# Designing a minibinder against a Vibrionaceae Nudix hydrolase domain-containing protein

Target sequence: MVDKVCPLLLRKQNREILLFKHPLAGVQLVKGTVEPFDCDFFSAAKRELAEESGIELVNHTTYLGAWESGFQEQRWHFVLCECEALPEHWVFHTQDDGGHDFEFFWHEVAKDISSNAHPVFQRALEQVREFIRIGACDVKSYEALFTA

Starting binder: QSIEERLYELFRKHRNSPVFGRFLDFLDAMADLMEQRIRSSDVSDSERRRFRRAAEQFRAAIEAARNDPSDAAFEQLLAQFLYFRALRREILQ

Backbone model:
Amino acid sequence: MVDKVCPLLLRKQNREILLFKHPLAGVQLVKGTVEPFDCDFFSAAKRELAEESGIELVNHTTYLGAWESGFQEQRWHFVLCECEALPEHWVFHTQDDGGHDFEFFWHEVAKDISSNAHPVFQRALEQVREFIRIGACDVKSYEALFTA
Amino acid sequence: QSIEERLYELFRKHRNSPVFGRFLDFLDAMADLMEQRIRSSDVSDSERRRFRRAAEQFRAAIEAARNDPSDAAFEQLLAQFLYFRALRREILQ
Repeated sequence: MVDKVCPLLLRKQNREILLFKHPLAGVQLVKGTVEPFDCDFFSAAKRELAEESGIELVNHTTYLGAWESGFQEQRWHFVLCECEALPEHWVFHTQDDGGHDFEFFWHEVAKDISSNAHPVFQRALEQVREFIRIGACDVKSYEALFTA
Repeated sequence: QSIEERLYELFRKHRNSPVFGRFLDFLDAMADLMEQRIRSSDVSDSERRRFRRAAEQFRAAIEAARNDPSDAAFEQLLAQFLYFRALRREILQ
């Protein structure tokens, strides 16, 4: 079992989600492995978000839940990240895998991802819809339990 | 606002909704993460055994609250959470 963290950004009353296009692998959600040096899932989410997207200022984080992805025995931990207004789209150059330009854009949550994406990301989007439906995005402020 | 006050707010507001169950899942995942950190840390066998027992008791309290989100189950969960948190800080500092 490998634990991954997925920092999620939602806007327009949870109608839009931030995704990116990998030039070789297609559309994805930001995700990364939880490392031993991460103090908690909130720290891991902020670190991965900064490394993959360049977003360095996150005002609030909320743990939404864990999800068995069915892909490579990965368990994904979704963390809602609340940020100030971000551009409609931008490109961020990463150093991962020899350097790539990740193109970030806002996607309608209700709309399925195109076929240019690994199927796990469509299933992840479906799980995000479930978190929204059950009100998980409305729970606030328990992340402080693990920072003091 | 203290940690206890925040936990009581969460419990009172969400004890009868799926939100409380997801919070319990978060606590269980955090316990698992901390056990992984202890396994990779240079801690004594005595400290390792203390932490494992505390994690077992914490998980038992999580499951009790999941099965019956009573005031008594919540009070036990709170006590075990605070103990587990304090022990984590003692061992990993």

Every structure and binding effect described here comes from computation, not measurement.

## F26V + L33F

What follows from a smaller side chain at binder position 26 and a ring at 33?

Prediction: Binding is essentially unchanged. Neither design settles into a reliable position on the target, so there are no contacts to compare. The starting binder remains the baseline.

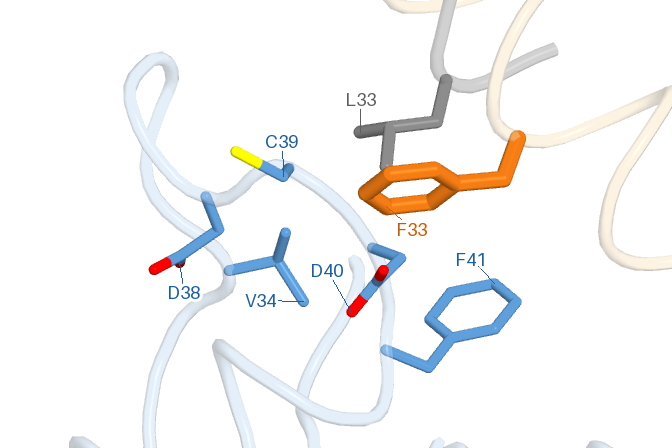
L33F near target V34, D38 and F41, with the old side chain gray, the new one orange and target residues blue. Dashes in these pictures mark polar contacts in a single prediction; some don't hold up in repeat predictions, and the text doesn't count them.

## L10I + L33H

Does isoleucine in helix 1, with histidine in helix 2, alter binding?

Prediction: The mutant outperforms in silico and becomes the baseline. A defined pose emerges, with binder I10 against target Y142 and binder H33 hydrogen-bonded to the backbone of target D38. Histidine's polar ring can make a bond that leucine cannot, though either replacement may be responsible.

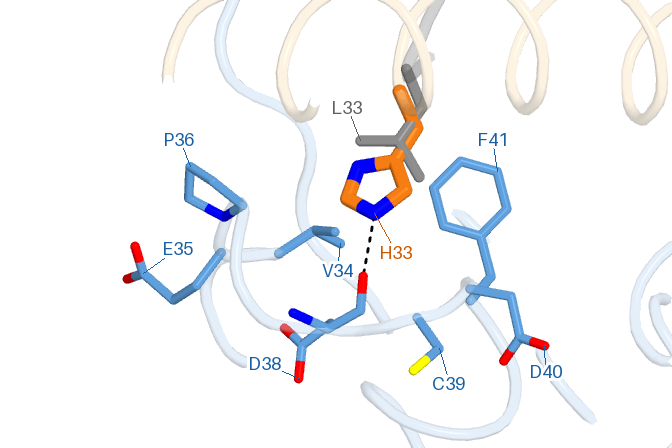
L33H beside the target loop from V34 to D40.

## F26R + H33F

How does the binder respond to a charge at 26 and a nonpolar ring at 33?

Prediction: Affinity decreases sharply, and the pose becomes uncertain again. Binder F26 lay among target F41, F42, Y63, Y142 and F146, an aromatic cluster that probably suits arginine poorly. Phenylalanine at 33 also cannot keep histidine's hydrogen bond.

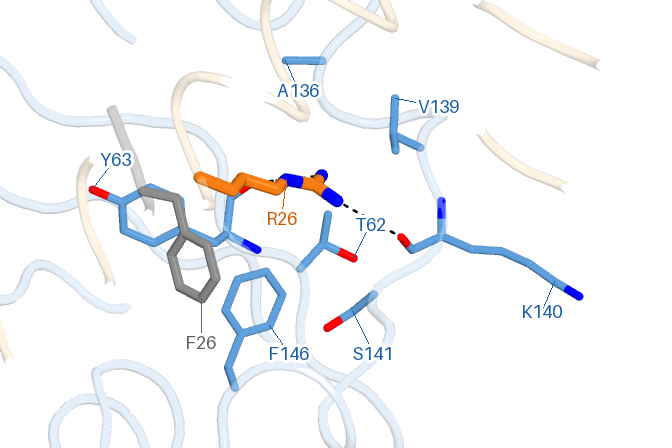
F26R with target Y63, V139 and F146.

## V19H + R22I + F23L + F26Y

What comes of remodelling the start of helix 2?

Prediction: Binding is greatly improved, and all four replacements join the baseline. Binder I22 gives up arginine's backbone bonds to target L64 and G135 and nestles against Y63, F131 and I134, plausibly a closer match for this hydrophobic surface. Binder Y26 keeps a ring against target F41, Y63 and F146. Binder H19 meets target I134 and C137 as valine did, while the binder's L23 loses touch. No single replacement can take the credit.

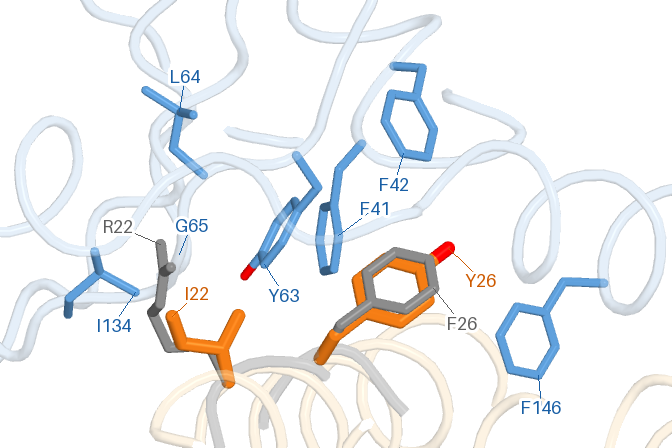
F26Y and R22I with target F41, Y63, I134 and F146.

## I10F + I22L + R37Y

What happens with two new rings and an isomer of isoleucine?

Prediction: This mutant is far inferior by the score. Binder L22 leaves target Y63, F131 and I134 for A136, suggesting that shape matters as well as hydrophobicity. Binder F10 retains target Y142 but loses S141 and L145, and binder Y37 lacks arginine's backbone bond to target P36.

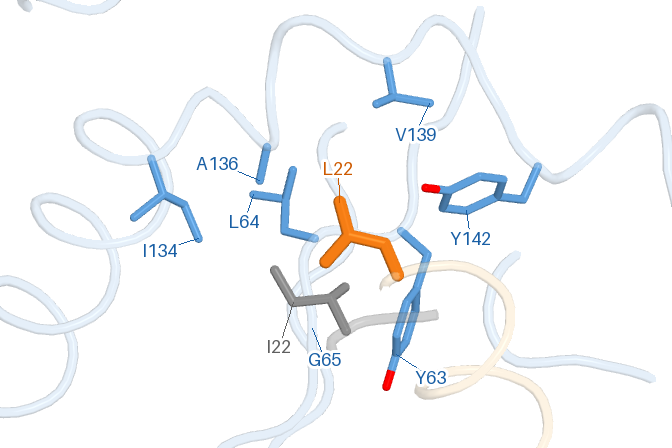
I22L among target Y63, I134 and A136.

## I3P + R6I + Y8R

Does reworking the binder's N-terminal end matter?

Prediction: Affinity increases, and these replacements are carried forward. Binder R6 only grazed target S141 and A144, whereas I6 rests on A144 and L145, a plausible gain in nonpolar burial. Binder P3 keeps isoleucine's contact with target L145, and position 8 stays off the interface. Binder I22 and Y26 also reach target Y142, so the benefit may be shared.

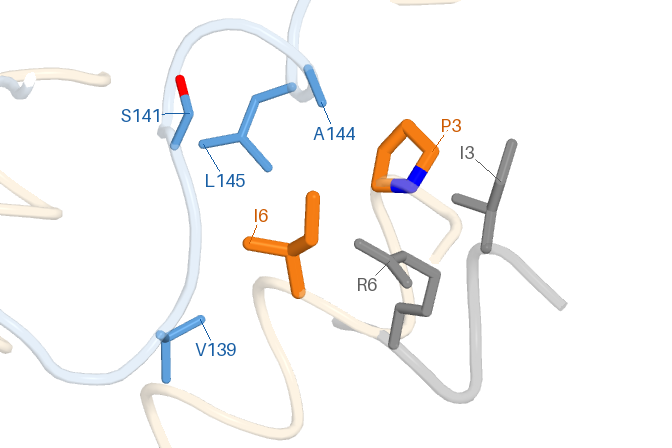
R6I and I3P near target S141, A144 and L145.

## S17T + A29S + S40A

What do three small replacements achieve?

Prediction: Binding is about the same, so the baseline stays. Binder S29 keeps alanine's contact with target F41 and adds a hydrogen bond to R75, perhaps worth little where water competes. Binder A40 sits more snugly against target P36, and position 17 makes no lasting contact.

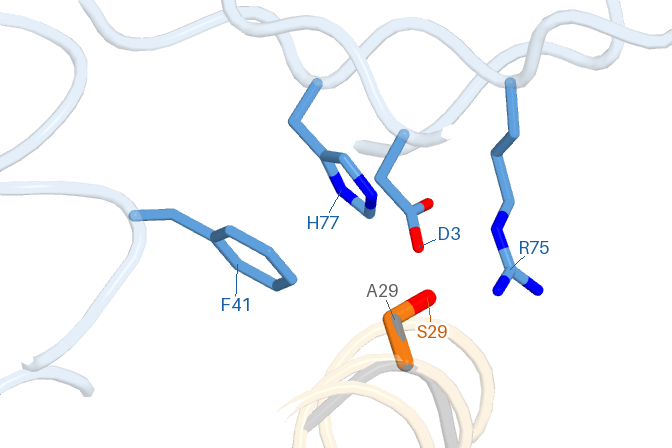
A29S with target F41 and R75.

## R37I + S40Y

How do isoleucine and tyrosine fare opposite target P36?

Prediction: The mutant ties in silico and is not kept. Binder I37 still touches target P36 but loses arginine's backbone bond and its contact with C39. Binder Y40 leans on the proline that serine only brushed. Either the bond is dispensable or the new packing offsets it.

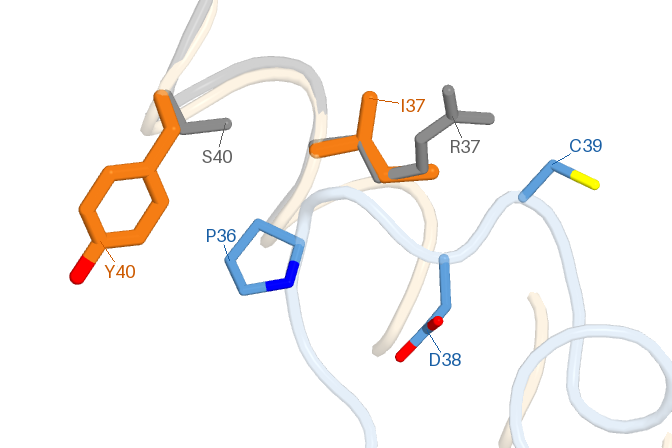
R37I and S40Y beside target P36, D38 and C39.

## P3V + R85F + R88E + R89F

What if helix 4 exchanges three arginines while position 3 becomes valine?

Prediction: Binding is strongly reduced. Binder R85 and R88 hydrogen-bonded to the backbone of target L145 and F146, near the target's C-terminus. Both bonds vanish, and binder F85 lying against target F146 apparently cannot compensate. Binder V3 also loosens on target L145, and F89 finds no partner.

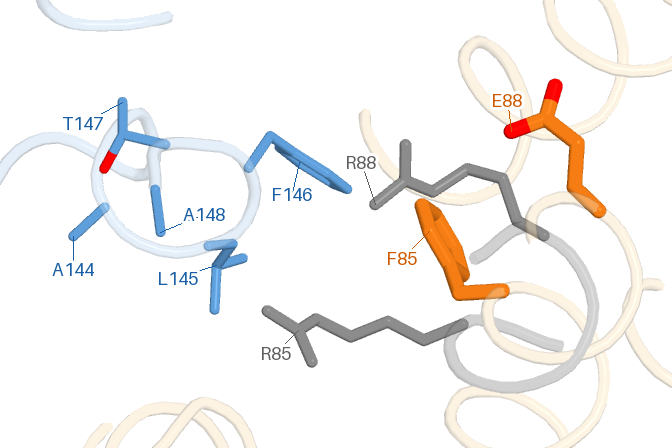
R85F and R88E with target L145, F146 and A148.

## P18N + Y26R + L27V + R37K

What is the effect of four replacements spread along helix 2?

Prediction: The mutant underperforms badly in silico, and its pose shifts. Binder R26 bonds to the backbone of target Y63, A136, V139 and K140 but abandons F41, F42, Y142 and L145. Polar bonds seem a poor substitute for a buried ring. Binder V27 loses target F146, binder N18 makes no lasting contact, and binder K37 keeps the bond to target P36 while adding D38.

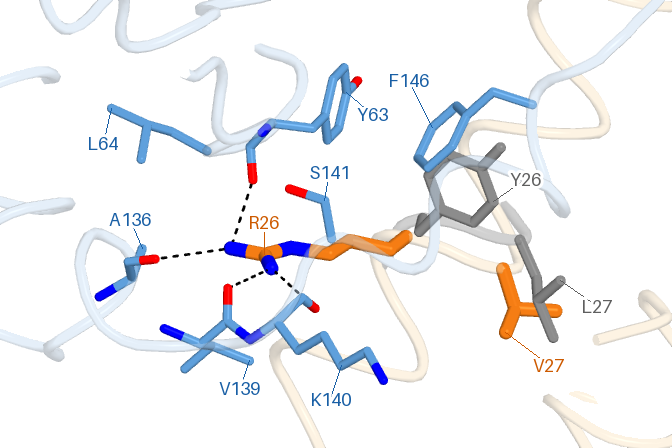
Y26R and L27V with target Y63, V139 and F146, the old binder laid onto the new pose.

## L7F + Y26H

How do phenylalanine at 7 and histidine at 26 compare with the baseline?

Prediction: Affinity falls steeply. Binder H26 holds only target F42 and Y63, so its smaller, more polar ring probably underfills the cluster. Binder F7 merely skims target L145, which leucine met firmly.

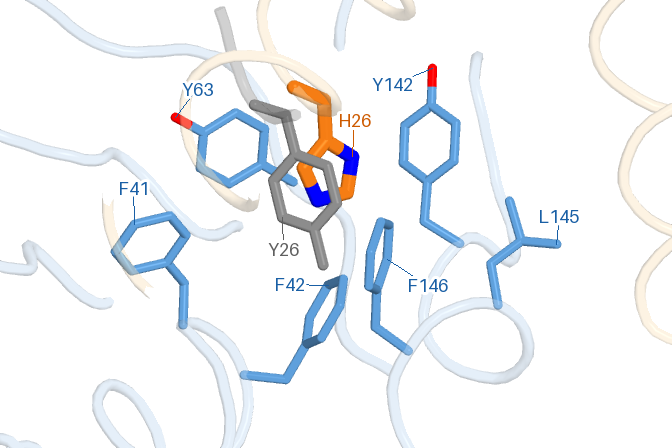
Y26H among target F42, Y63, Y142 and F146.

## I6Y + H19N

What results from a larger residue at 6 and a smaller one at 19?

Prediction: The mutant is much inferior by the score. Binder H19 lay along target I134, G135 and A136; N19 instead bonds to the I134 backbone and touches V139. Binder Y6 gains packing and backbone bonds at target K140 and S141 but leaves A144. Lost coverage of the loop may be the cost, though the contacts do not settle it.

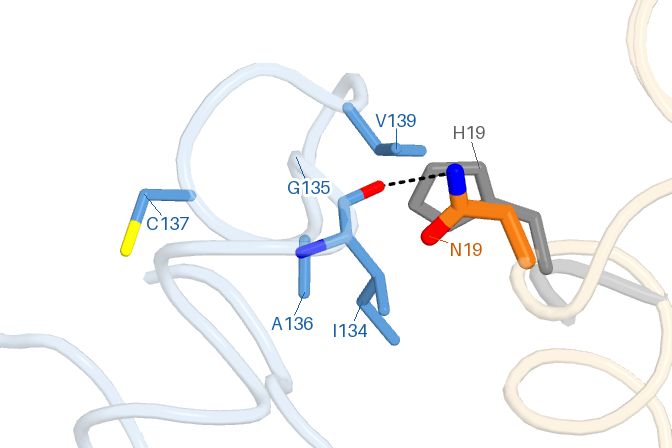
H19N with target I134, G135, A136 and V139.

## Y26M + H33Y + R88I + R89L

How does this more hydrophobic mutant perform?

Prediction: Binding is heavily reduced. Binder M26 keeps target Y63, Y142 and F146 but loses F41, F42 and L145, suggesting that a flexible chain cannot replace the ring. Binder I88 drops the bond to target F146, and L89 stays marginal. Binder Y33 keeps the bond to target D38 and adds contacts with V34, E35 and F41, without rescuing the mutant.

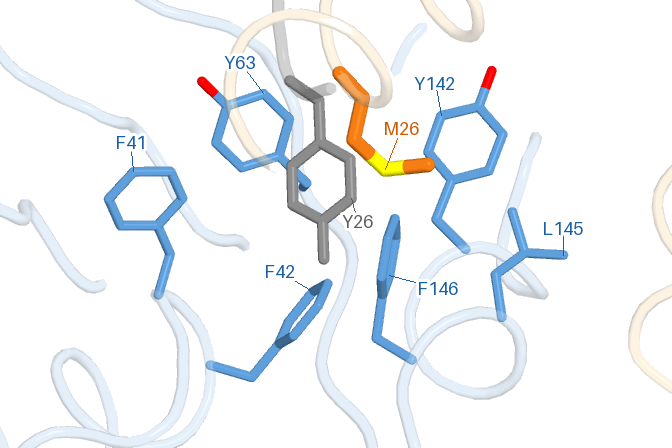
Y26M with target F41, Y63, Y142 and F146.

## H19S + I22V + H33M

What happens when both histidines change and position 22 shortens?

Prediction: Affinity decreases by a wide margin. Binder S19 trades the target's I134–A136 stretch for V139, and binder V22 loses target F131 and scarcely reaches Y63 or Y142. Binder M33 touches target D40 and F41 but forfeits the D38 bond. Each loss could contribute.

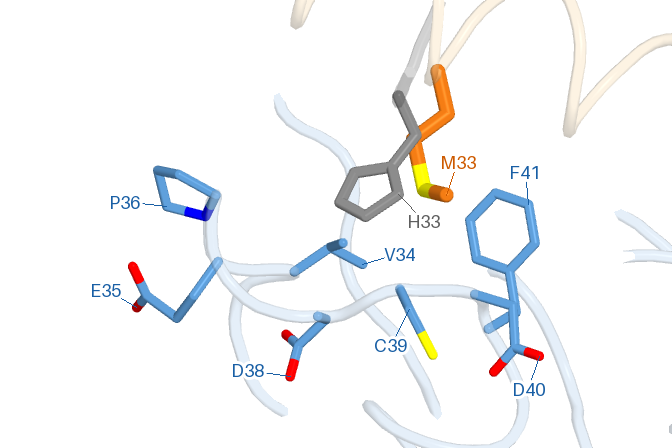
H33M with target D38, D40 and F41.

## H14Y + H19R + Y83A + R89I

Does arginine at 19, with three other replacements, change the picture?

Prediction: Binding is effectively unchanged, and the baseline stands. Binder R19 keeps target G135, bonds to the I134 backbone and forms a salt bridge with D138, so its length and charge may compensate for histidine's ring. Binder Y14 firms up a faint contact with target V139. Binder positions 83 and 89 make little or no contact either way.

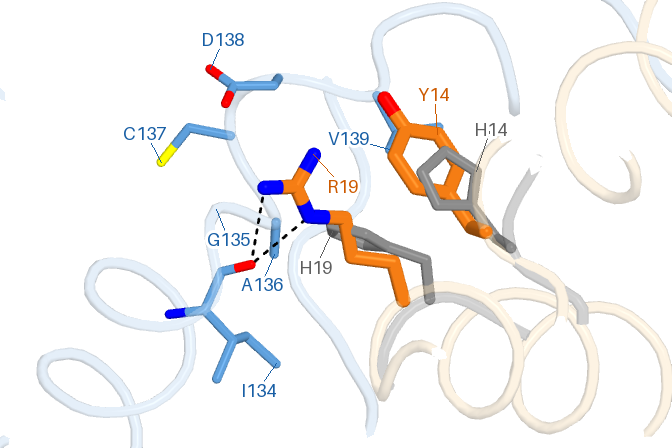
H19R and H14Y with target I134, D138 and V139.

## I6F + R88F

What do phenylalanines in helices 1 and 4 do?

Prediction: The mutant is level by the score and is not adopted. Binder F6 leaves target A144, keeps L145 and spreads over K140, S141 and Y142. Binder F88 loses the bond to target F146. Gain and loss may cancel, or that bond may matter little.

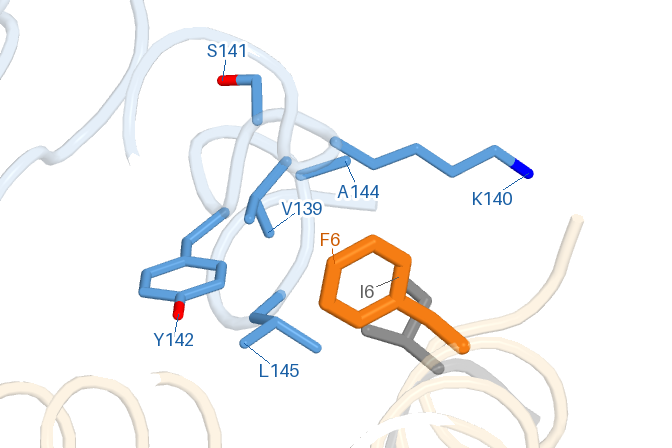
I6F with target K140, S141, Y142 and L145.

## D25N + M30F + R88K

How are a lost charge, a new ring and lysine for arginine received?

Prediction: The mutant falls far behind in silico. Binder F30 keeps target D40 and F146 but loses methionine's contact with F41, and binder I22 comes away from target Y63, F131 and Y142. The rigid ring may unseat helix 2. Binder K88 loses the bond to target F146, and binder N25 a faint contact with target A66.

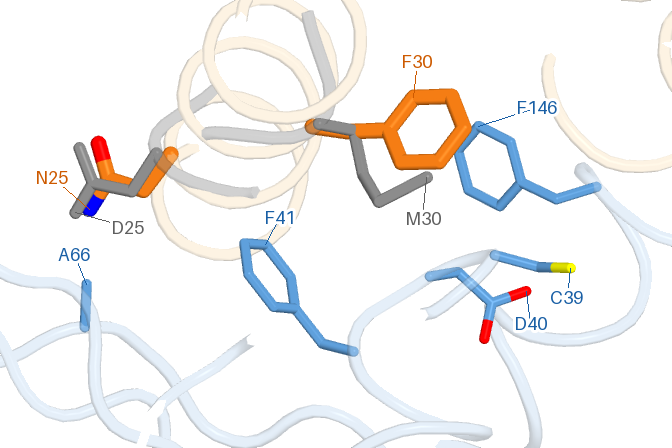
M30F and D25N with target D40, F41, A66 and F146.

## L23Q + Y26L

What about glutamine at 23 and leucine at 26?

Prediction: Affinity drops substantially. Binder L26 retains only target Y63 and F146, again suggesting incomplete filling of the cluster. Polar binder Q23 only grazes target Y142, where leucine sat closely.

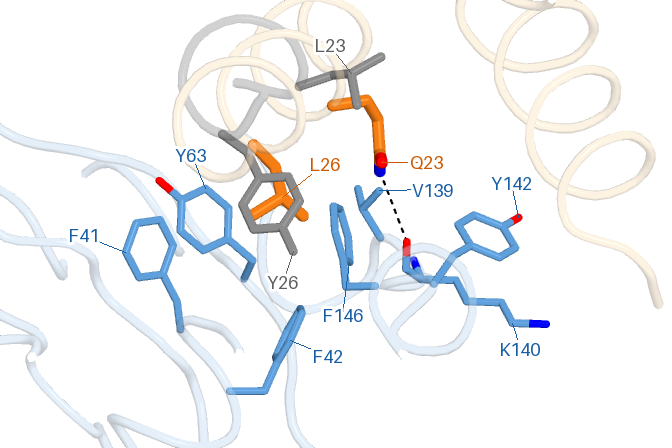
Y26L and L23Q with target Y63, Y142 and F146.

## What this target wants from a binder

The best design carries I3P + R6I + Y8R + L10I + V19H + R22I + F23L + F26Y + L33H. It has a well-defined modelled interface and far outperforms the start in silico.

Final binder: QSPEEILREIFRKHRNSPHFGILLDYLDAMADHMEQRIRSSDVSDSERRRFRRAAEQFRAAIEAARNDPSDAAFEQLLAQFLYFRALRREILQ

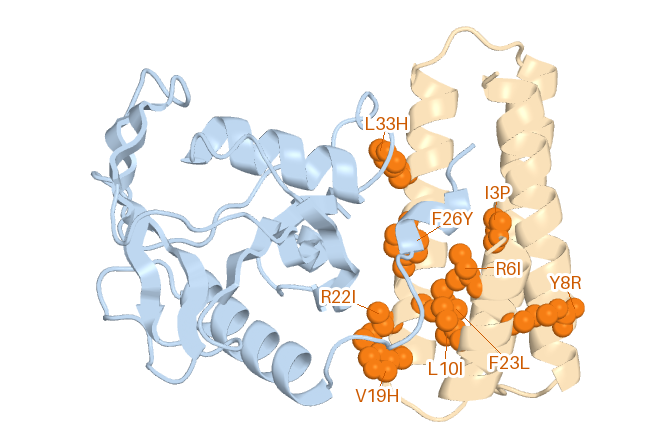
The final complex, target pale blue and binder pale orange, with side chains that differ from the start as orange spheres.

The predictions favor a large aromatic at binder position 26, with tyrosine spanning target F41, F42, Y63, Y142, L145 and F146. Around it, they favor isoleucine at 22 against target Y63 and F131, and methionine at 30 against target F41. Nonpolar binder residues at 3, 6, 7, 10, 23, 27, 81 and 84 cover the target's Y142–F146 stretch.

At the edges, the predictions favor histidine or arginine at binder position 19, histidine at 33 for the target D38 backbone, and arginine at 85 for the target L145 backbone. Binder D28 pairs with target R75, while the bonds from binder R37 and R88 appear negotiable.

The predictions disfavor mutants with arginine, histidine or an aliphatic residue at 26, leucine or valine at 22, a short polar residue at 19, or phenylalanine at 30, though each was tried alongside other replacements. Added hydrogen bonds do not appear to repay lost packing in the aromatic cluster.